Interviewer: What is the target, and where does the binder sit?

Designer: It is a fructan hydrolase, possibly just one domain. A nanobody sits against its strands and loops, on a surface rich in aromatic and acidic residues. The effects discussed come from predicted structures, and real binding may differ.

Interviewer: Both chains are numbered sequentially, without antibody numbering.

Target: MYVARDKDGDLYLYKEQSVKNDNWESWQSGSDNPHDYLKLDPSLLPEVKWEDEGPTEVELVKKEKV

Starting nanobody: DVQLVESGGGLVNPGGSLRLSCAASGRTGIIKVMGWFRQAPGKEREFVVAIKRKGTTADAVSLEGRFTISRDNAKNTVYLQINSLRPEDTAVYYCASSPDNHLNFLNIEASFDYWGQGTLVTVSS

How do they meet?

Designer: The nanobody's Val33, CDR2 and CDR3 surround the target's Trp24. CDR3 also reaches target Asp6, Asp8 and Tyr12, and follows the stretch from Gln28 to Asp32. Every substitution is in the nanobody.

Interviewer: What happens with T56I and H102L?

Designer: Thr56 in CDR2 rests on target Trp24. His102 in CDR3 hydrogen-bonds to target Asp6 and lies against Tyr12, Tyr14 and Tyr37. The variant ranks far lower, with no reliable pose. Leucine cannot make histidine's side-chain hydrogen bonds, a plausible cause, though T56I may contribute.

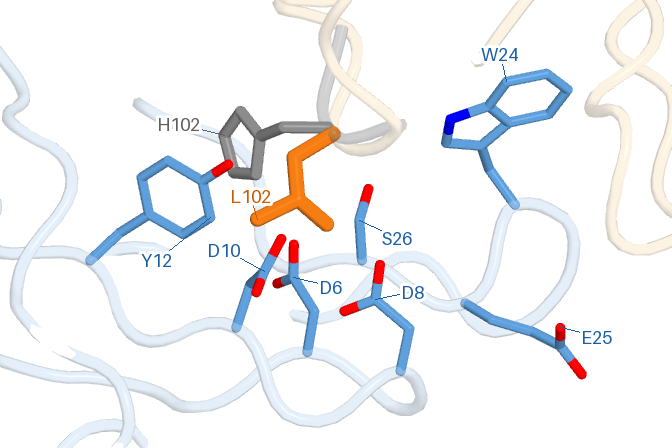
H102L overlaid on the parent's pose near target Asp6 and Tyr12, with the old side chain gray, the new one orange and target residues blue. Dashes in these pictures mark polar contacts in a single prediction; the discussion ignores those that don't recur across predictions.

Interviewer: And T56L with A58G?

Designer: Both CDR2 residues contact target Trp24. The pair is expected to reduce affinity. Leu56 reaches Glu25 too, but Gly58 hardly meets Trp24, and the binder's His102 trades backbone hydrogen bonds for other contacts. Less cover for the tryptophan may be the cost.

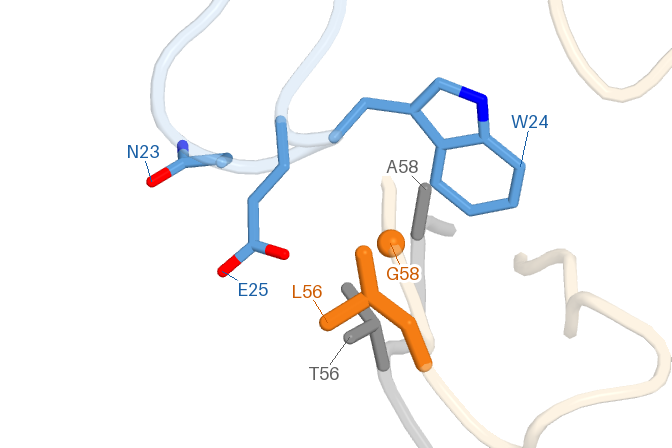
T56L and A58G beside target Trp24 and Glu25.

Interviewer: What about F105G and L106Y in CDR3?

Designer: Phe105 lies against target Trp24 and Gln28, and Leu106 against Gly30, Ser31 and Asp32. This is predicted to be deleterious, and the placement becomes uncertain. Glycine removes a ring and may loosen the loop, though the tyrosine could also matter.

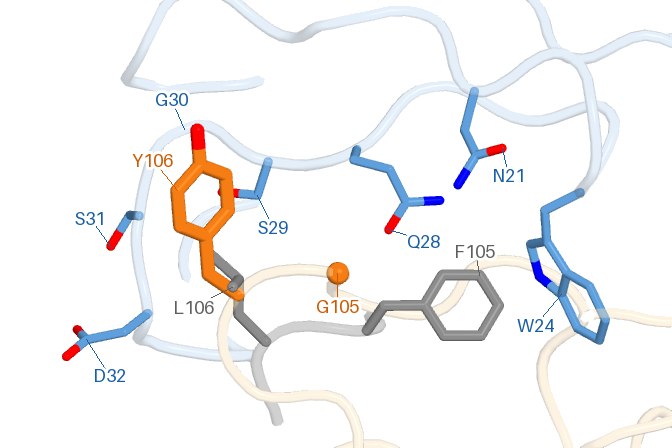
F105G and L106Y near target Trp24, Gln28 and Ser31.

Interviewer: How do A58L and L106V fare?

Designer: Ala58 touches target Trp24, and Leu106 the loop from Gly30 to Asp32. The variant ranks higher and becomes the parent sequence, the basis for further substitutions. Both positions keep their partners, and the binder's Phe105 gains target Asn21. Leucine may cover Trp24 more fully than alanine, but neither change is isolated.

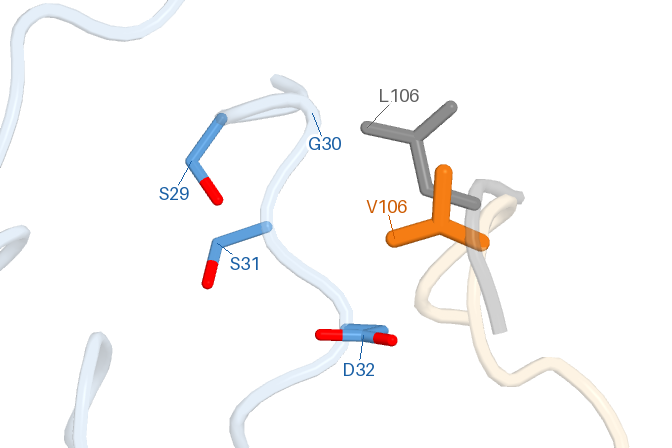
L106V beside target Gly30, Ser31 and Asp32.

Interviewer: And K52R with N104E?

Designer: Lys52 in CDR2 lies on target Trp24, bonds to its backbone and pairs with Glu25. Asn104 in CDR3 bonds to the target's Ser31 backbone and touches Tyr37. Together the substitutions are expected to enhance affinity, and both are kept. Arg52 retains lysine's contacts, while Glu104 switches to Ser29, bonding to its side chain and backbone. Glutamate's longer reach may suit that loop.

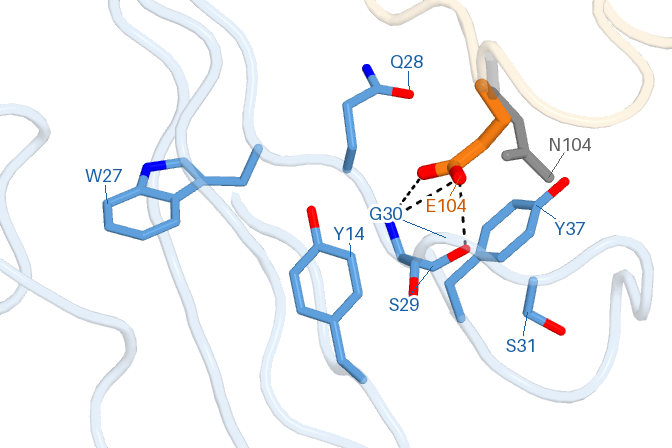
N104E among target Ser29, Ser31 and Tyr37.

Interviewer: What do P99D and V106L do?

Designer: Pro99 in CDR3 has no stable target contact, and Val106 lies along target Gly30 to Asp32. The variant ranks far lower and has no dependable pose. Leucine occupied 106 at the start, so suspicion falls on losing proline, which may brace CDR3.

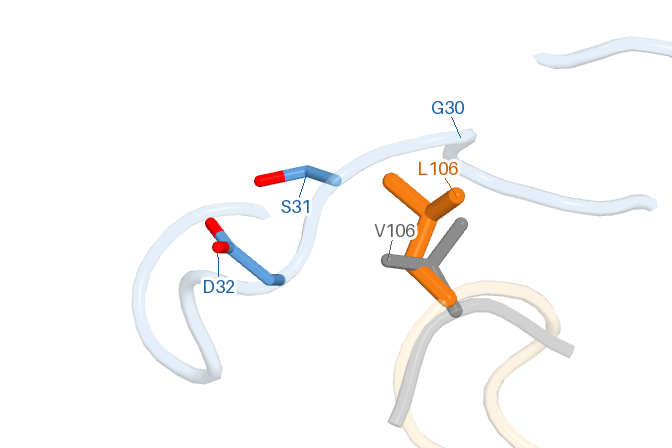
V106L overlaid on the parent's pose near target Gly30 to Asp32.

Interviewer: And V106L with G29S?

Designer: Val106 has the same neighbors, and Gly29 in CDR1 makes no lasting contact. The result is predicted to be neutral, so the parent sequence stays. Leu106 touches what valine did and Ser29 remains free, which further implicates P99D in the previous variant.

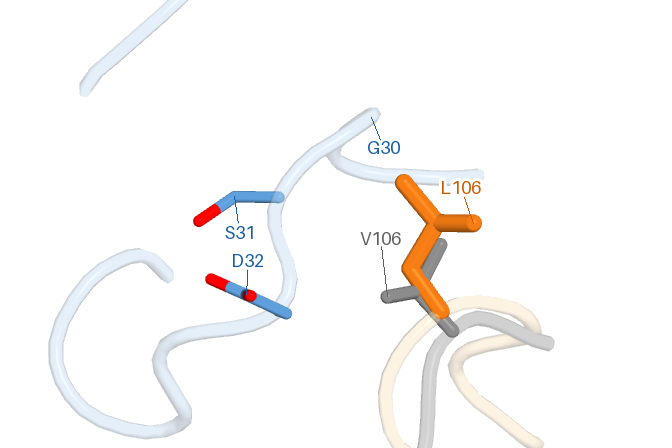
V106L against target Gly30, Ser31 and Asp32.

Interviewer: How about F105Y and N107I?

Designer: Phe105 contacts target Asn21, Trp24 and Gln28, while Asn107 in CDR3 only grazes Asp32. The pair is expected to reduce affinity sharply, leaving the pose unresolved. The added hydroxyl may not fit, or isoleucine may sit poorly beside an acid.

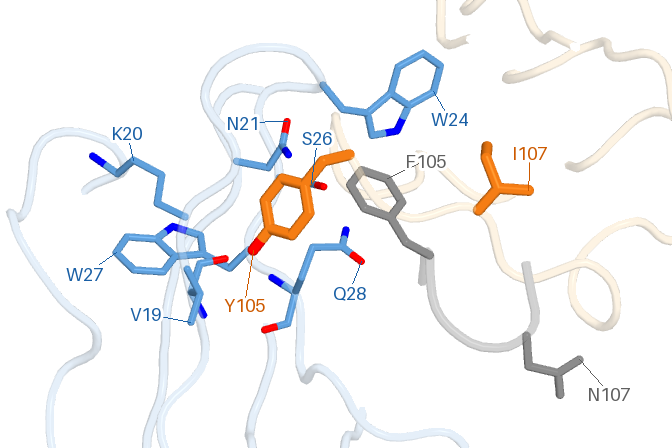
F105Y and N107I overlaid on the parent's pose near target Asn21, Trp24 and Gln28.

Interviewer: What about I51V and R52F in CDR2?

Designer: Ile51 just brushes target Trp24, whereas Arg52 lies on it, bonds to its backbone and pairs with Glu25. This is predicted to be strongly deleterious, without a credible pose. Phenylalanine offers neither charge nor a side-chain hydrogen bond, making it the likelier cause.

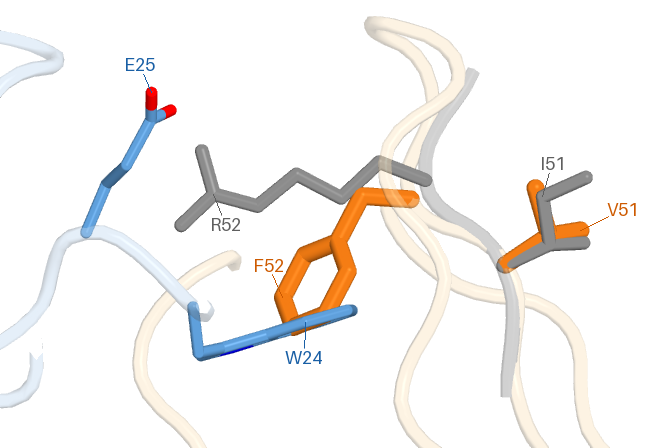
I51V and R52F overlaid on the parent's pose near target Trp24 and Glu25.

Interviewer: And K54S with F105L?

Designer: Lys54 in CDR2 forms a salt bridge with target Glu25, and Phe105 touches Asn21, Trp24 and Gln28. The variant ranks far lower. Ser54 loses the bridge, Leu105 no longer reaches Asn21, and the binder's Asp100 loses a bridge to target Lys39. Leucine may underfill the ring's space, though the effects are not separated.

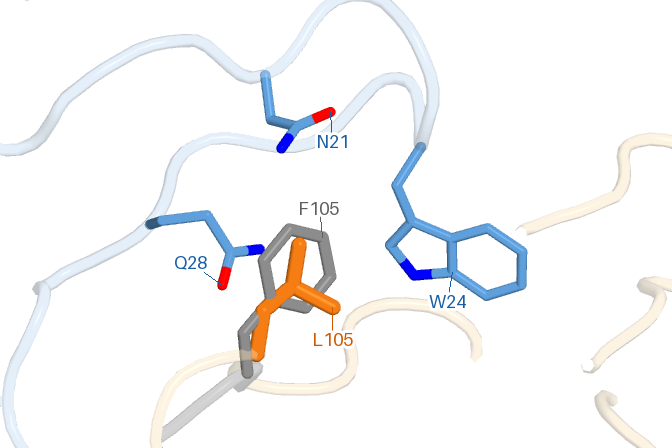
F105L near target Asn21, Trp24 and Gln28.

Interviewer: What comes of L58I and H102A?

Designer: Leu58 covers target Trp24, and His102 bonds to Asp6 and rests on Tyr12. Affinity is expected to fall steeply, and no clear pose emerges. Alanine, like leucine earlier, lacks histidine's polar ring, although isoleucine's different branching could also hurt.

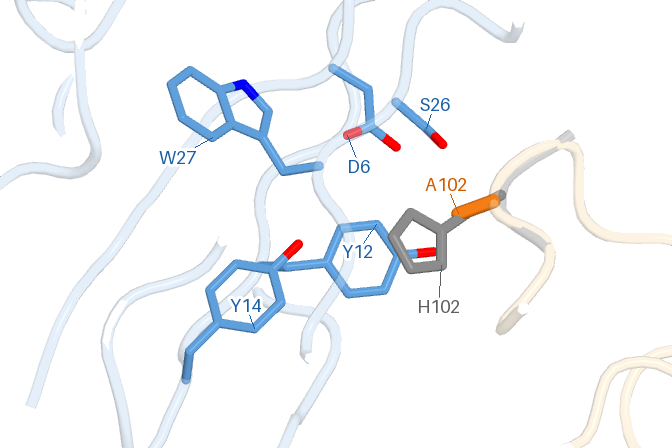
H102A overlaid on the parent's pose near target Asp6 and Tyr12.

Interviewer: And D100R with E104T?

Designer: Asp100 in CDR3 sits near the target's like-charged Asp10, but bonds to Tyr12 and pairs with Lys39. Glu104 holds target Ser29 and touches Tyr37. The variant ranks far lower, its placement uncertain. Arginine might suit Asp10 yet repel Lys39, and threonine may be too short for Ser29.

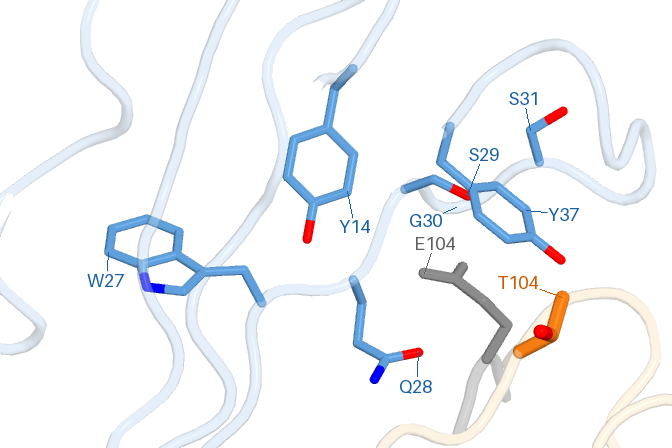
E104T overlaid on the parent's pose near target Ser29 and Tyr37.

Interviewer: How about I30S, I31T, K54S and V106L?

Designer: Ile30 and Ile31 in CDR1 have no persistent target contact. Lys54 pairs with target Glu25, and Val106 lines Gly30 to Asp32. The set is predicted to be beneficial and becomes the parent sequence. Leu106 keeps valine's partners, the other new residues make no stable contact, and both Lys54's and Arg52's bridges to Glu25 disappear. The contacts don't explain the gain. Since K54S is tolerated here, F105L looks the likelier cause of that earlier drop.

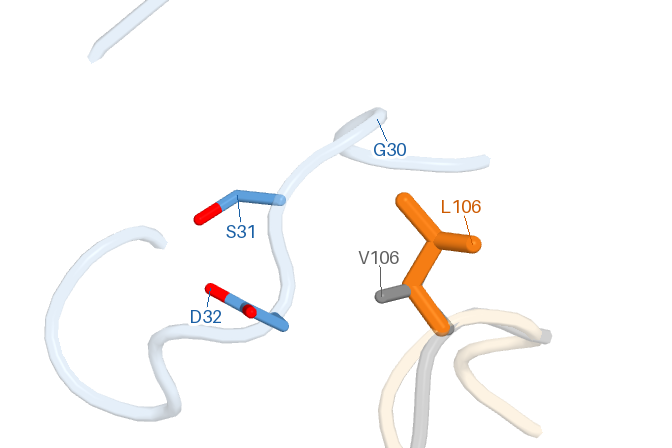
V106L alongside target Gly30, Ser31 and Asp32.

Interviewer: What about R52K, L58Y, H102S and F105Y?

Designer: Arg52, Leu58 and Phe105 all contact target Trp24, while His102 meets Asp6 and Tyr12. This ranks far lower, with no trustworthy pose. Lysine served at 52 before, so losing histidine or crowding Trp24 with tyrosines seems more likely responsible.

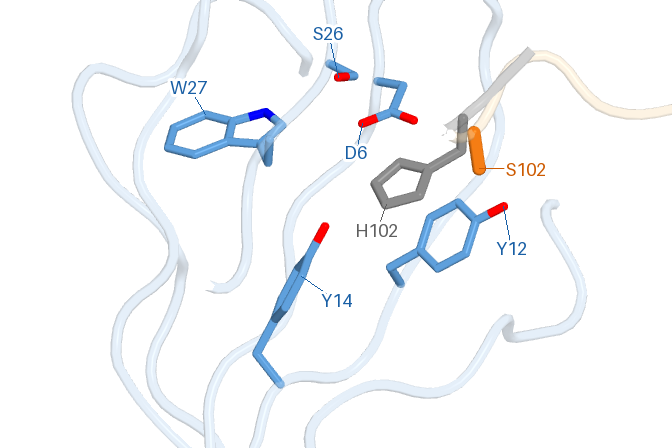
H102S overlaid on the parent's pose near target Asp6 and Tyr12.

Interviewer: And R52V, T56I, N101Y and N107D?

Designer: Arg52 and Thr56 flank target Trp24. In CDR3, Asn101 bonds to target Asp8 and Trp24, and Asn107 touches Asp32. The combination is predicted to be strongly deleterious, and the pose is unsettled. It probably sacrifices hydrogen bonds while placing an acid beside Asp32.

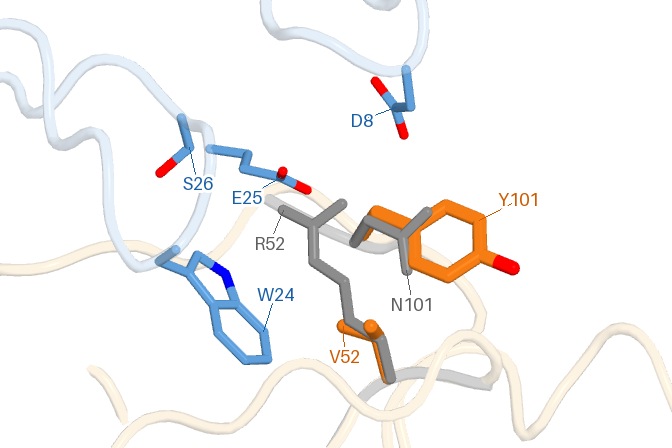
N101Y and R52V overlaid on the parent's pose near target Asp8 and Trp24.

Interviewer: What happens with T56V and E104N?

Designer: Thr56 rests on target Trp24, and Glu104 bonds to Ser29. The pair is expected to reduce affinity greatly. Val56 still touches Trp24, while Asn104 returns to the Ser31 backbone, giving up Ser29. That fits a preference for glutamate, though threonine's hydroxyl may matter too.

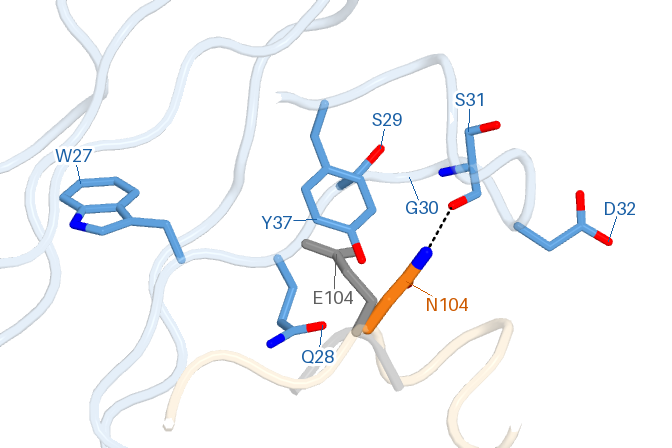
E104N near target Ser29, Ser31 and Tyr37.

Interviewer: And R52P, L58I, E104D and L106R?

Designer: Arg52 and Leu58 contact target Trp24, Glu104 holds Ser29, and Leu106 follows Gly30 to Asp32. The variant ranks far lower and lacks a convincing pose. Proline may distort CDR2 and aspartate may fall short of Ser29, but no single cause can be assigned.

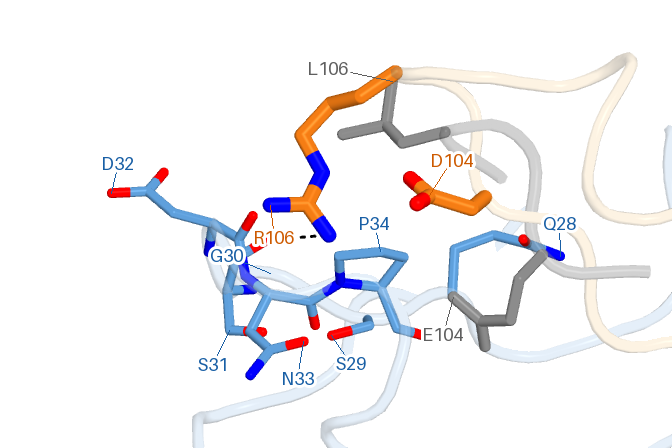
E104D and L106R near target Ser29 to Asp32.

Interviewer: Which design is best overall?

Designer: The one carrying I30S, I31T, K52R, K54S, A58L and N104E, with leucine restored at 106. It ranks far higher than the start, and its predicted interface is confident.

Final sequence: DVQLVESGGGLVNPGGSLRLSCAASGRTGSTKVMGWFRQAPGKEREFVVAIRRSGTTLDAVSLEGRFTISRDNAKNTVYLQINSLRPEDTAVYYCASSPDNHLEFLNIEASFDYWGQGTLVTVSS

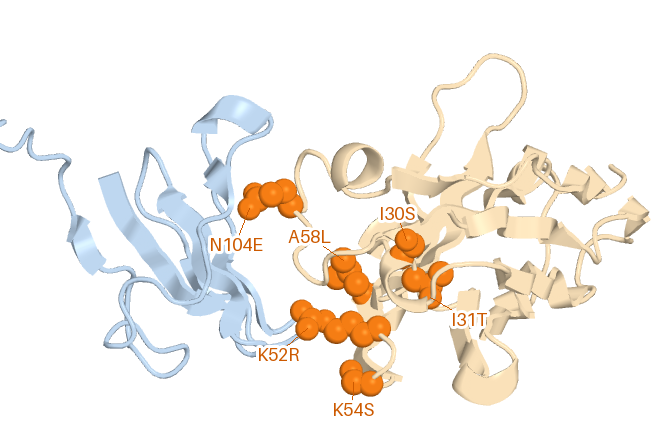
The final complex, with the target pale blue, the binder pale orange and side chains that differ from the start as orange spheres.

Interviewer: What does this target want from a binder?

Designer: The predictions favor enclosing target Trp24 with the binder's Val33, Arg52, Thr56, Leu58, Leu103 and Phe105. They also favor polar partners in CDR3: Asp100 for target Lys39, Asn101 for Asp8, His102 for Asp6 and Tyr12, and Glu104 for Ser29. Leucine or valine suits binder position 106, and salt bridges to target Glu25 appear dispensable.

Since the substitutions come in groups, the cautions are inferences. The predictions argue against replacing the binder's Pro99, Thr56, His102 or Phe105, shortening Glu104, or giving up a long, basic side chain at 52.